Scientist: The target is a DinB family protein from Terrabacteria group bacterium ANGP1.

Target sequence: MDAGVQGIAAHLDETWDSLLKAATEANDVALQWAPGPEFNSVAILLRHLAGSERWWIGEAIGGIPSRRVRDAEFHHDRPRRDDVLRSVEEARRLTRQVLGAVSMRDLEAETTPTVTAGKPPRRPTKLWALLHYLEHLGYHRGQALLLLKMAQTAPREASAR

Starting binder: DYDLSDFGLDDDDIELLRSLLSDDDGGDSPSTRDIKAEFRKIFRSNYRRYRILKRYASNGNGSPDDLEEFREDFRSFMRMIVSYFRQ

Here is the predicted structure of the unmutated complex.
């Protein structure tokens, strides 16, 4: 792996590892918890991150169709812990494959990933896409860890059961 | 110094969020203080990213869609925080 790419990949792994440690130690109740039915649980955020990684890295950098339906990631259902963790692992495996095959010079190239119908086309560099996704992962990591802390301290299932 | 009006939040939500960001935790339980402190840390990081994306978009170097997606997600996070503290 190119040394520059390896440095960025290490930051991705470090960010994921801290989040996945907490998620692996939690049960379905904690991962599916939110303060109301209209808000994202940690499980929903993990599903979203898996889809986002497949799009930004798998498709935008690797040229591998993500088949992502962004809106489906945010359905306010109760995703199972094992299902969302499997999706994350599949996305991370694809990321390792893609980043293992590129150099920093390759990342200077522009890319035109598939956009949602009705949205303007995009032409970021692959490096911009990679760094943008790294920040996106860090952003949702913070939200997810706070949600887990809230789940641990919330009154259990209040009166709305 | 945060401009929360950029996020389409109502005045009651903004007022609660400003209170949570004020570092005045008198009377809070230890667990509530921990959650507020963690919220402030995350909020400050997210708001800094918002300002960067906003500046980048205004300079023609970023996508307006990226800024709007971030703004909507950050709004949703703030509304979640408000819901938690209002019960």
């Amino acid at each position: 792996m190119d040394a520059g790419v390896q440095g960025i990949a290490a930051h991705l792994d470090e960010t994921w590892d801290s989040l996945l440690k907490a998620a692996t130690e939690a049960n379905d109740v904690a991962l599916q918890w939110a303060p109301g039915p209209e808000f994202n649980s940690v499980a929903i955020l993990l599903r979203h991150l898996a889809g986002s990684e497949r799009w930004w890295i798998g498709e935008a950098i690797g040229g591998i169709p993500s088949r992502r339906v962004r809106d489906a990631e945010f359905h306010h259902d109760r995703p199972r812990r094992d299902d969302v963790l499997r999706s994350v692992e599949e996305a991370r495996r694809l990321t390792r494959q893609v980043l293992g095959a590129v150099s920093m010079r390759d990342l200077e190239a522009e890319t035109t990933p598939t956009v949602t119908a009705g949205k303007p086309p995009r032409r970021p560099t692959k490096l911009w896409a990679l760094l943008h996704y790294l920040e996106h992962l860090g952003y949702h990591r913070g939200q997810a860890l706070l949600l887990l802390k809230m789940a641990q301290t919330a009154p259990r299932e209040a009166s709305a059961r | 110094d945060y401009d929360l009006s950029d996020f389409g939040l109502d005045d009651d939500d903004i007022e609660l969020l400003r209170s949570l960001l004020s570092d005045d935790d008198g009377g809070d339980s230890p667990s509530t203080r921990d959650i507020k402190a963690e919220f402030r840390k995350i909020f400050r990081s997210n708001y800094r990213r918002y300002r960067i994306l906003k500046r980048y978009a205004s300079n023609g170097n970023g996508s307006p869609d990226d800024l709007e997606e971030f703004r909507e997600d950050f709004r949703s996070f703030m509304r979640m925080i408000v819901s938690y503290f209002r019960q």

Colleague: All structures and binding outcomes here are computed predictions, untested by experiment.

Scientist: The first round changes binder Asp34 to Leu and Arg49 to Met in helix 2, with Phe70 to Asn and Phe74 to Ala in helix 3. What happens?

Colleague: Asp34 grazes target Lys149, Arg49 forms a salt bridge with target Glu135, and both phenylalanines meet target Tyr139, Phe74 through its backbone. Predicted binding is greatly reduced. Leu34 rests against target Lys149, but Met49 cannot pair charges, and Asn70 and Ala74 largely release the tyrosine. Those losses probably outweigh the gains.

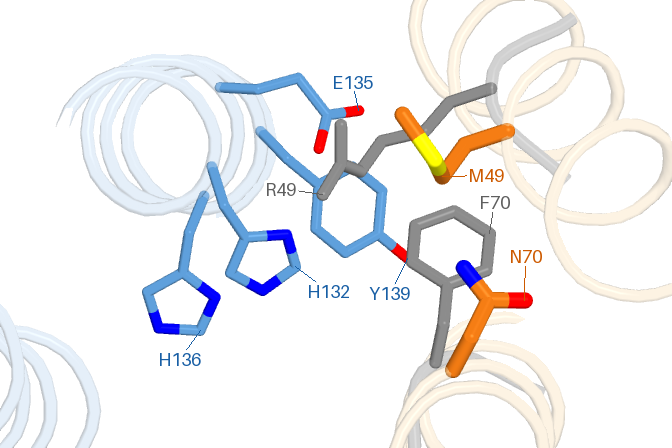
Arg49 to Met and Phe70 to Asn, with old side chains gray, new ones orange and target residues, including Glu135 and Tyr139, blue. These views use one predicted model apiece and draw its polar contacts as dashes; only those that persist from model to model count as bonds in the text.

Scientist: Back on the starting binder, what about Phe70 to Tyr, Phe77 to Gly, Met80 to Arg and Ile81 to Leu?

Colleague: These helix 3 residues cover a mostly nonpolar target surface that includes Tyr139, Leu146, Leu147 and Met150. The set is predicted to be severely damaging, and no reliable placement emerges. Glycine may weaken the helix, while arginine brings charge to a greasy patch.

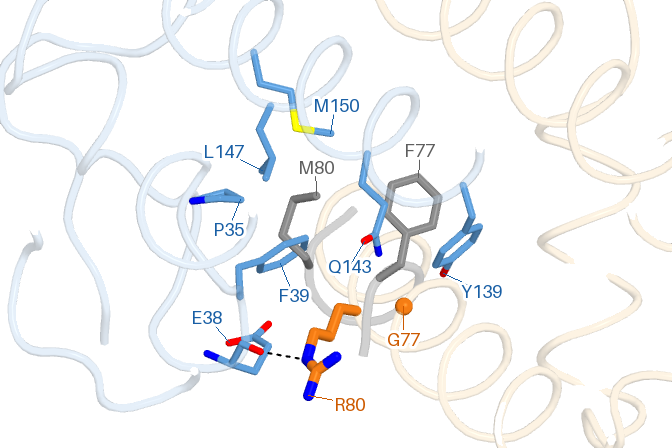
Met80 to Arg and Phe77 to Gly, with target Phe39, Gln143 and Met150.

Scientist: And Asn61 to Arg, Ser63 to Asp, Asp66 to Leu and Ser76 to Gln?

Colleague: In the loop, Asn61 has no lasting partner and Ser63 brushes target Arg122. In helix 3, Asp66 pairs with that arginine and Ser76 skims target Phe39. Predicted binding is improved, and all four edits carry forward. Binder Asp63 and Glu69 now pair with the arginine, Leu66 lies against it and target Trp128, and Gln76 hydrogen-bonds to the target's Glu38 backbone. The likely benefit is adding nonpolar contact while preserving charge pairing.

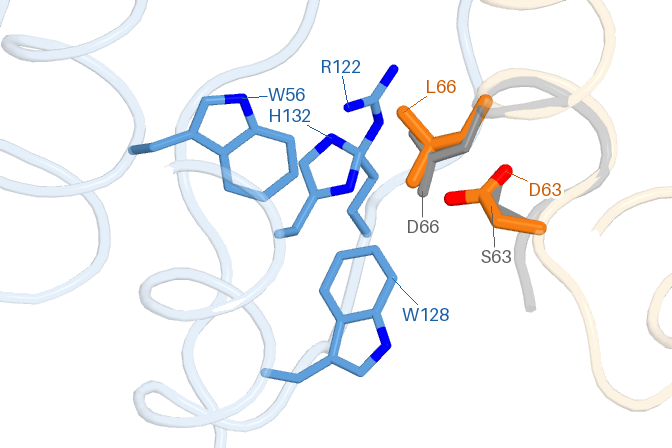
Asp66 to Leu and Ser63 to Asp, with target Arg122 and Trp128.

Scientist: From there, how do Ile42 to Val, Asn46 to Leu, Arg49 to His and Asp73 to Val fare?

Colleague: The first three, in helix 2, touch target Gly142, Leu146, Tyr139 and Glu135, while Asp73 hydrogen-bonds to target Tyr139 and Gln143. Predicted binding is sharply reduced. Leu46 and His49 keep their partners, but the salt bridge disappears, Val42 misses target Leu146, and Val73 trades hydrogen bonds for packing. Lost polar pairing is a plausible cause.

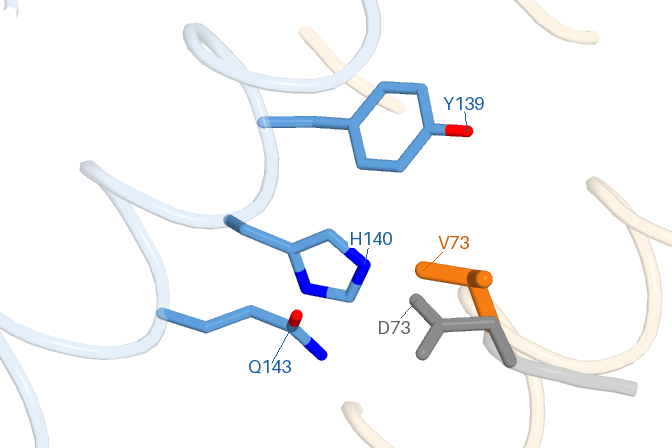
Asp73 to Val, with target Tyr139, His140 and Gln143.

Scientist: What about binder Glu38 to Gln, Phe39 to Leu and Phe77 to His?

Colleague: The first two, in helix 2, graze target Leu146, and Phe77 covers it and target Gln143. The edits are predicted to be tolerated, but are not kept. Gln38 and Leu39 settle against that leucine as binder His77 and Ile42 leave it, so the changes may cancel.

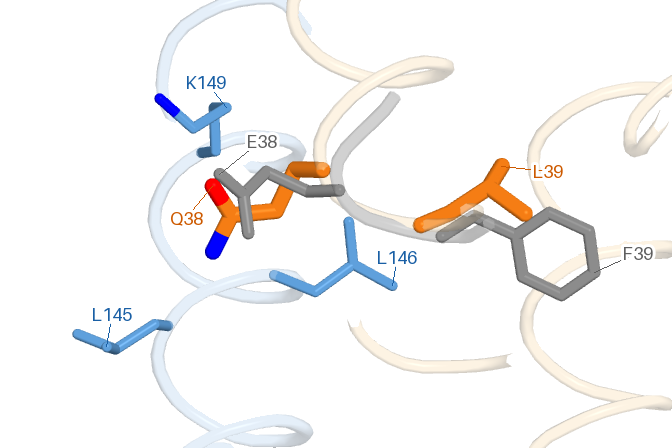
Binder Glu38 to Gln and Phe39 to Leu, with target Leu146 and Lys149.

Scientist: Next come Ser31 to Gln, Ile35 to Trp, Asp73 to Ser and Met80 to Tyr.

Colleague: Ser31 meets target Thr153, and Ile35 target Lys149 and Met150. Asp73 has its hydrogen bonds, and Met80 sits among target Pro35, Phe39, Leu147 and Met150. This round greatly reduces predicted binding. Neither new aromatic holds target Met150, and Ser73 keeps only the bond to target Gln143. The rings may fit poorly, though no edit is isolated.

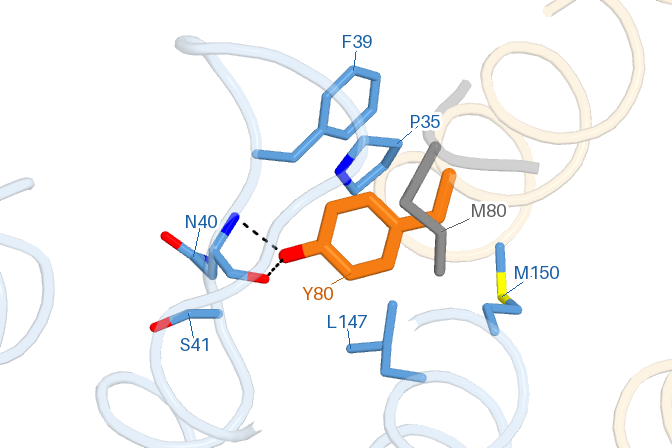
Met80 to Tyr, with target Pro35, Phe39, Leu147 and Met150.

Scientist: What follows from binder Glu38 to Asp, Phe39 to His and Arg79 to Asn?

Colleague: The first two lightly contact target Leu146, and Arg79 lies against the target's Phe39. The combination is predicted to be very damaging, leaving no dependable bound arrangement. Aspartate and asparagine favor helices less than the residues they replace, which might contribute.

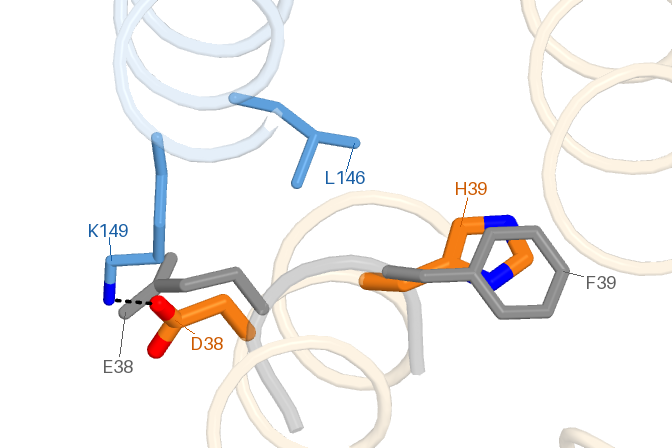
Binder Glu38 to Asp and Phe39 to His, with target Leu146 and Lys149.

Scientist: And Ser29 to Thr, Asn46 to Thr, Leu66 to Phe and Gln87 to Glu?

Colleague: Ser29, in a loop, has no regular partner. Asn46 touches target Tyr139, Leu66 target Arg122 and Trp128, and the terminal Gln87 the target's Pro35 backbone. Predicted binding is essentially unchanged, so the best design so far stays. Thr46 keeps the tyrosine, Phe66 shifts to target His132, and Glu87 lets go. Position 66 seems to accept another large nonpolar group.

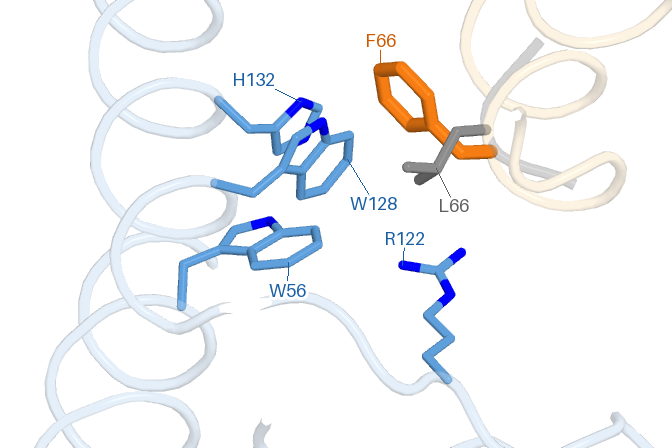
Leu66 to Phe, with target Arg122, Trp128 and His132.

Scientist: Suppose instead we take binder Glu38 to Tyr, Asn46 to Ile, Leu66 to Ser and Gln87 to Trp?

Colleague: Glu38 skims target Leu146 and Lys149, and the others start as just described. Here predicted binding is much reduced. Tyr38 gains packing and Ile46 retains target Tyr139, but Ser66 only hydrogen-bonds to target Arg122, and Trp87 loses the backbone bond. Removing nonpolar bulk at position 66 may be costly.

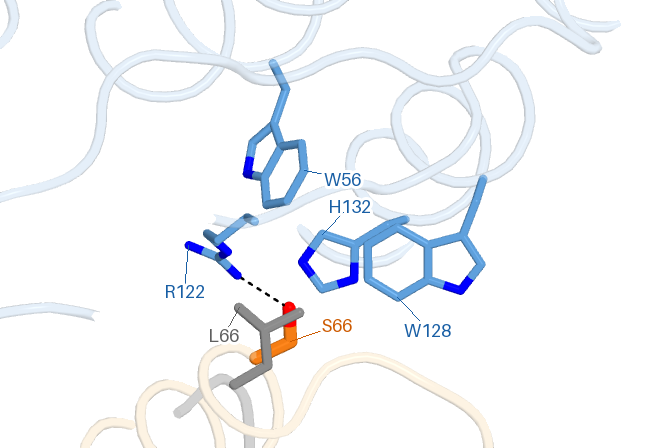
Leu66 to Ser, with target Arg122 and Trp128.

Scientist: How about binder Phe39 to His, Asp63 to Ile, Phe77 to Leu and Ser83 to Glu?

Colleague: Both phenylalanines border target Leu146, Asp63 pairs with target Arg122, and Ser83 touches target Pro35 and Phe39. The prediction is a large reduction in binding. The binder sits differently, with Ile63 against target Leu127, Trp128 and Leu131 and the other edited residues disengaged. That greasy contact apparently cannot replace the original ones.

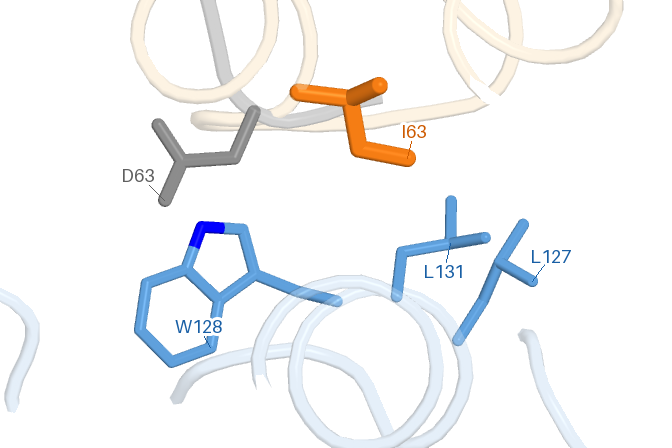
Asp63 to Ile, with target Leu127, Trp128 and Leu131 and the old binder overlaid on the new pose.

Scientist: What do binder Ala37 to Ser, Phe39 to Ala and Tyr84 to Leu do?

Colleague: Ala37 makes no lasting contact, and Phe39 brushes target Leu146. Tyr84, late in helix 3, nestles against target Trp33, Pro35 and Met150 and hydrogen-bonds to target Thr153. Together the edits are predicted to be highly damaging. Contacts at the first two positions hardly change, but Leu84 retains only target Met150, suggesting that the ring and hydroxyl matter.

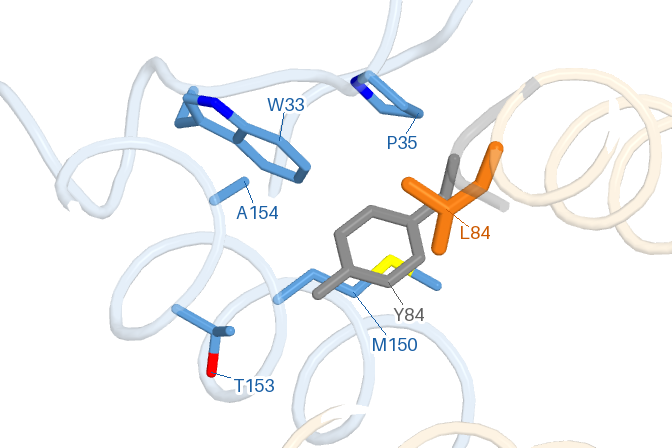
Tyr84 to Leu, with target Trp33, Pro35, Met150 and Thr153.

Scientist: And Tyr84 to Leu alongside Ser31 to Ala, Arg79 to His and Val82 to Ala?

Colleague: Tyr84 starts with those same partners, Ser31 meets target Thr153, Arg79 meets target Phe39, and Val82 has none. Predicted binding is again far lower, with no trustworthy placement. The shared tyrosine edit is a suspect, although it never appears alone.

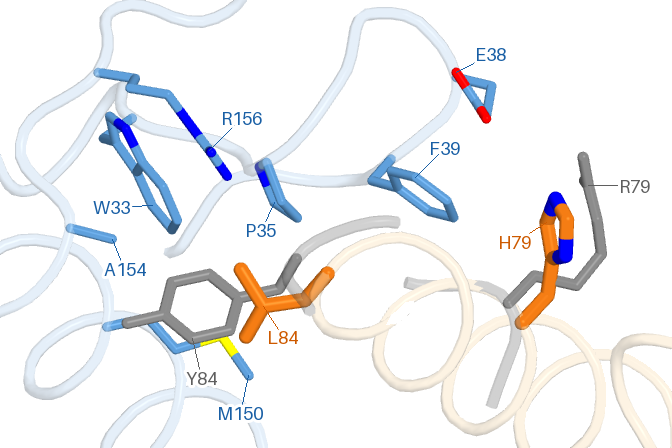
Tyr84 to Leu and Arg79 to His, with target Trp33, Phe39 and Met150.

Scientist: What happens with binder Phe39 to Ala, Asn46 to Leu and Met80 to Ala?

Colleague: Phe39 grazes target Leu146, Asn46 touches target Tyr139, and Met80 spans target Pro35, Phe39, Leu147 and Met150. The round is predicted to be advantageous, giving a new best design so far. Leu46 offers the tyrosine a nonpolar neighbor, while Ala80 keeps only target Phe39. Elsewhere, binder Asp65, Glu69 and Gln76 gain target Lys119, Arg70 and Asn40 respectively, though some contacts with target Tyr139 and Gln143 go. Perhaps the smaller side chains let helix 3 settle differently. The first two edits also appear in earlier losing rounds, so a combination's outcome need not apply to each member.

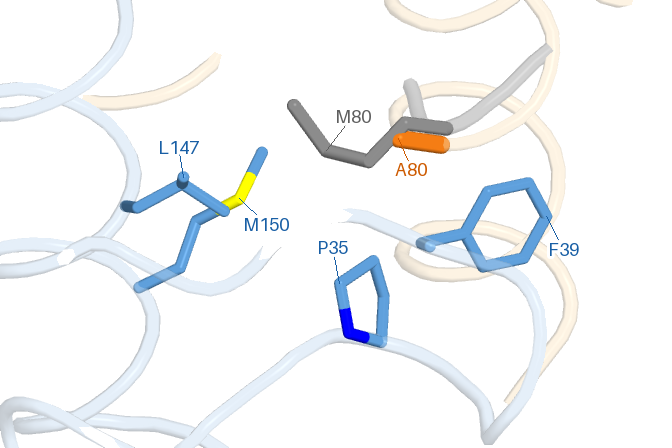
Met80 to Ala, with target Pro35, Phe39, Leu147 and Met150.

Scientist: Building on that, what about Asp34 to Glu, Asp63 to Leu, Gln76 to His and Ala80 to Ile?

Colleague: Asp34 is unengaged, Asp63 pairs with target Arg122, and Gln76 and Ala80 meet the target loop around Phe39. Predicted binding is strongly reduced. Glu34 pairs with target Lys149, His76 bonds to the target's Asn40 backbone, and Ile80 recovers methionine's contacts. However, binder positions 63, 65 and 69 lose salt bridges, which may matter more than the added packing.

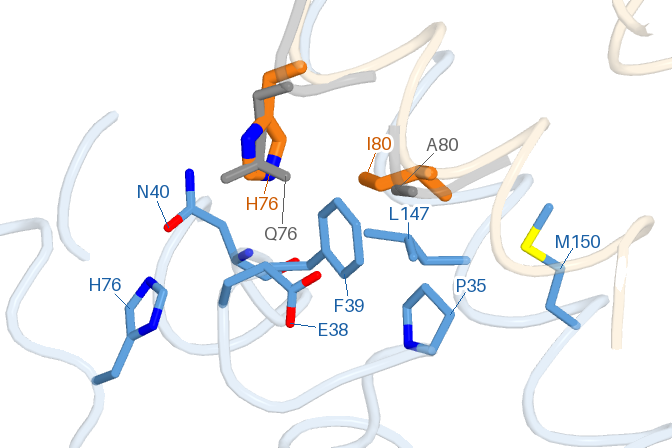
Gln76 to His and Ala80 to Ile, with target Phe39, Asn40 and Met150.

Scientist: And Glu68 to Asp, Glu72 to Tyr and Ser83 to Trp, all in helix 3?

Colleague: Only Ser83 engages the target, at its Pro35 backbone and Phe39. These edits are predicted to be very damaging. Tyr72 reaches target Asn40 and Phe74, and Trp83 reaches target Trp33, but binder Tyr84 loses that tryptophan and binder Asp73 its bond to target Gln143. The added bulk may displace useful contacts.

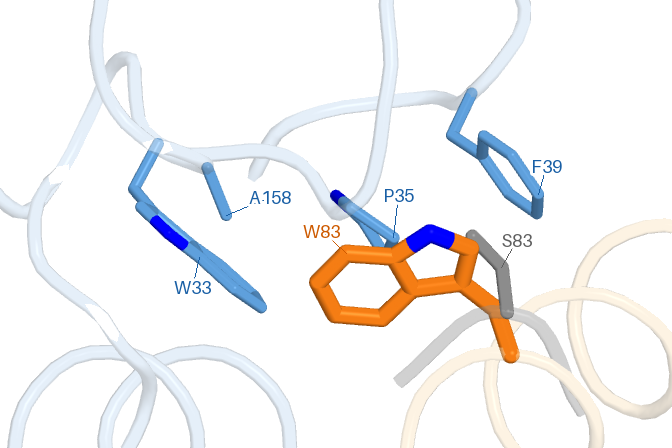
Ser83 to Trp, with target Trp33, Pro35 and Phe39.

Scientist: What of Asp34 to Gln, Glu69 to Phe, Asp73 to Lys and Tyr84 to Glu?

Colleague: Asp34 is free, Glu69 pairs with target Arg70 and Arg122, Asp73 bonds to target Gln143, and Tyr84 holds target Trp33, Met150 and Thr153. Predicted binding is greatly reduced, and the binder's position becomes uncertain. Removing acids near the arginines and replacing a packed ring with a charge could both hurt.

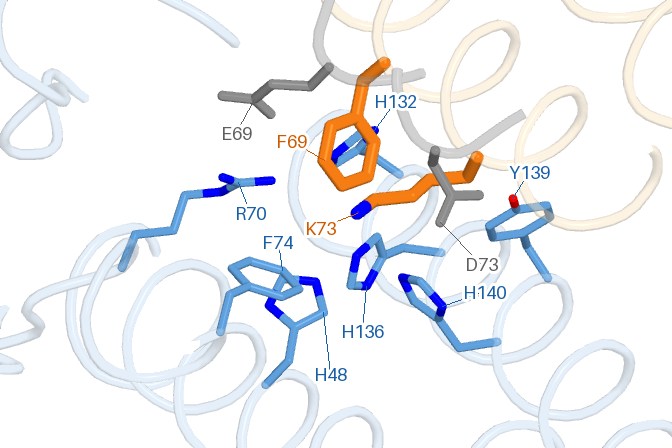
Asp73 to Lys and Glu69 to Phe, with target Arg70, Tyr139 and His140.

Scientist: Which design is best overall?

Colleague: It carries Phe39 to Ala, Asn46 to Leu, Asn61 to Arg, Ser63 to Asp, Asp66 to Leu, Ser76 to Gln and Met80 to Ala. Predicted binding is improved over the start, with a confidently modelled interface.

Final binder: DYDLSDFGLDDDDIELLRSLLSDDDGGDSPSTRDIKAEARKIFRSLYRRYRILKRYASNGRGDPDLLEEFREDFRQFMRAIVSYFRQ

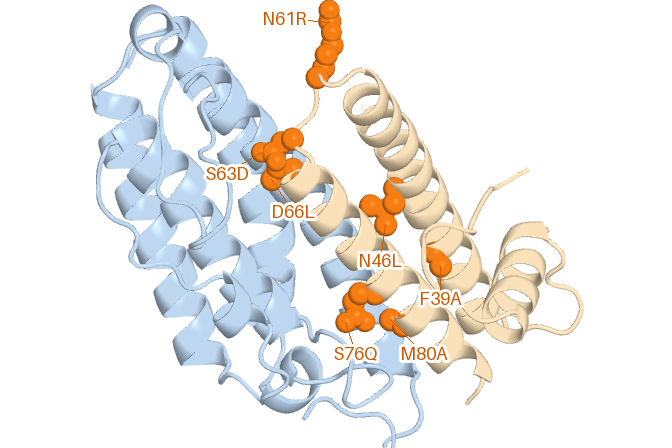
The final complex, with the target pale blue, the binder pale orange and side chains that differ from the start as orange spheres.

Scientist: So what does this target want from a binder?

Colleague: The predictions favor acids at binder positions 63, 65 and 69, facing target Arg122, Lys119 and Arg70, and a large nonpolar residue at 66, near target Trp128. Binder Ile35, Ile42, Leu46, Phe70 and Phe77 give nonpolar cover to the target helix from Tyr139 to Met150, supported by binder Arg49 pairing with target Glu135 and binder Asp73 bonding to target Gln143. Along the target loop from Trp33 to Asn40, they favor binder Gln76, Arg79 and Tyr84, with small residues at 80 and 83.

Because the edits come in groups, each preference is an inference. Still, the predictions argue against trading salt bridges for greasy contact, crowding or charging positions 80 and 83, and giving up the binder's Tyr84.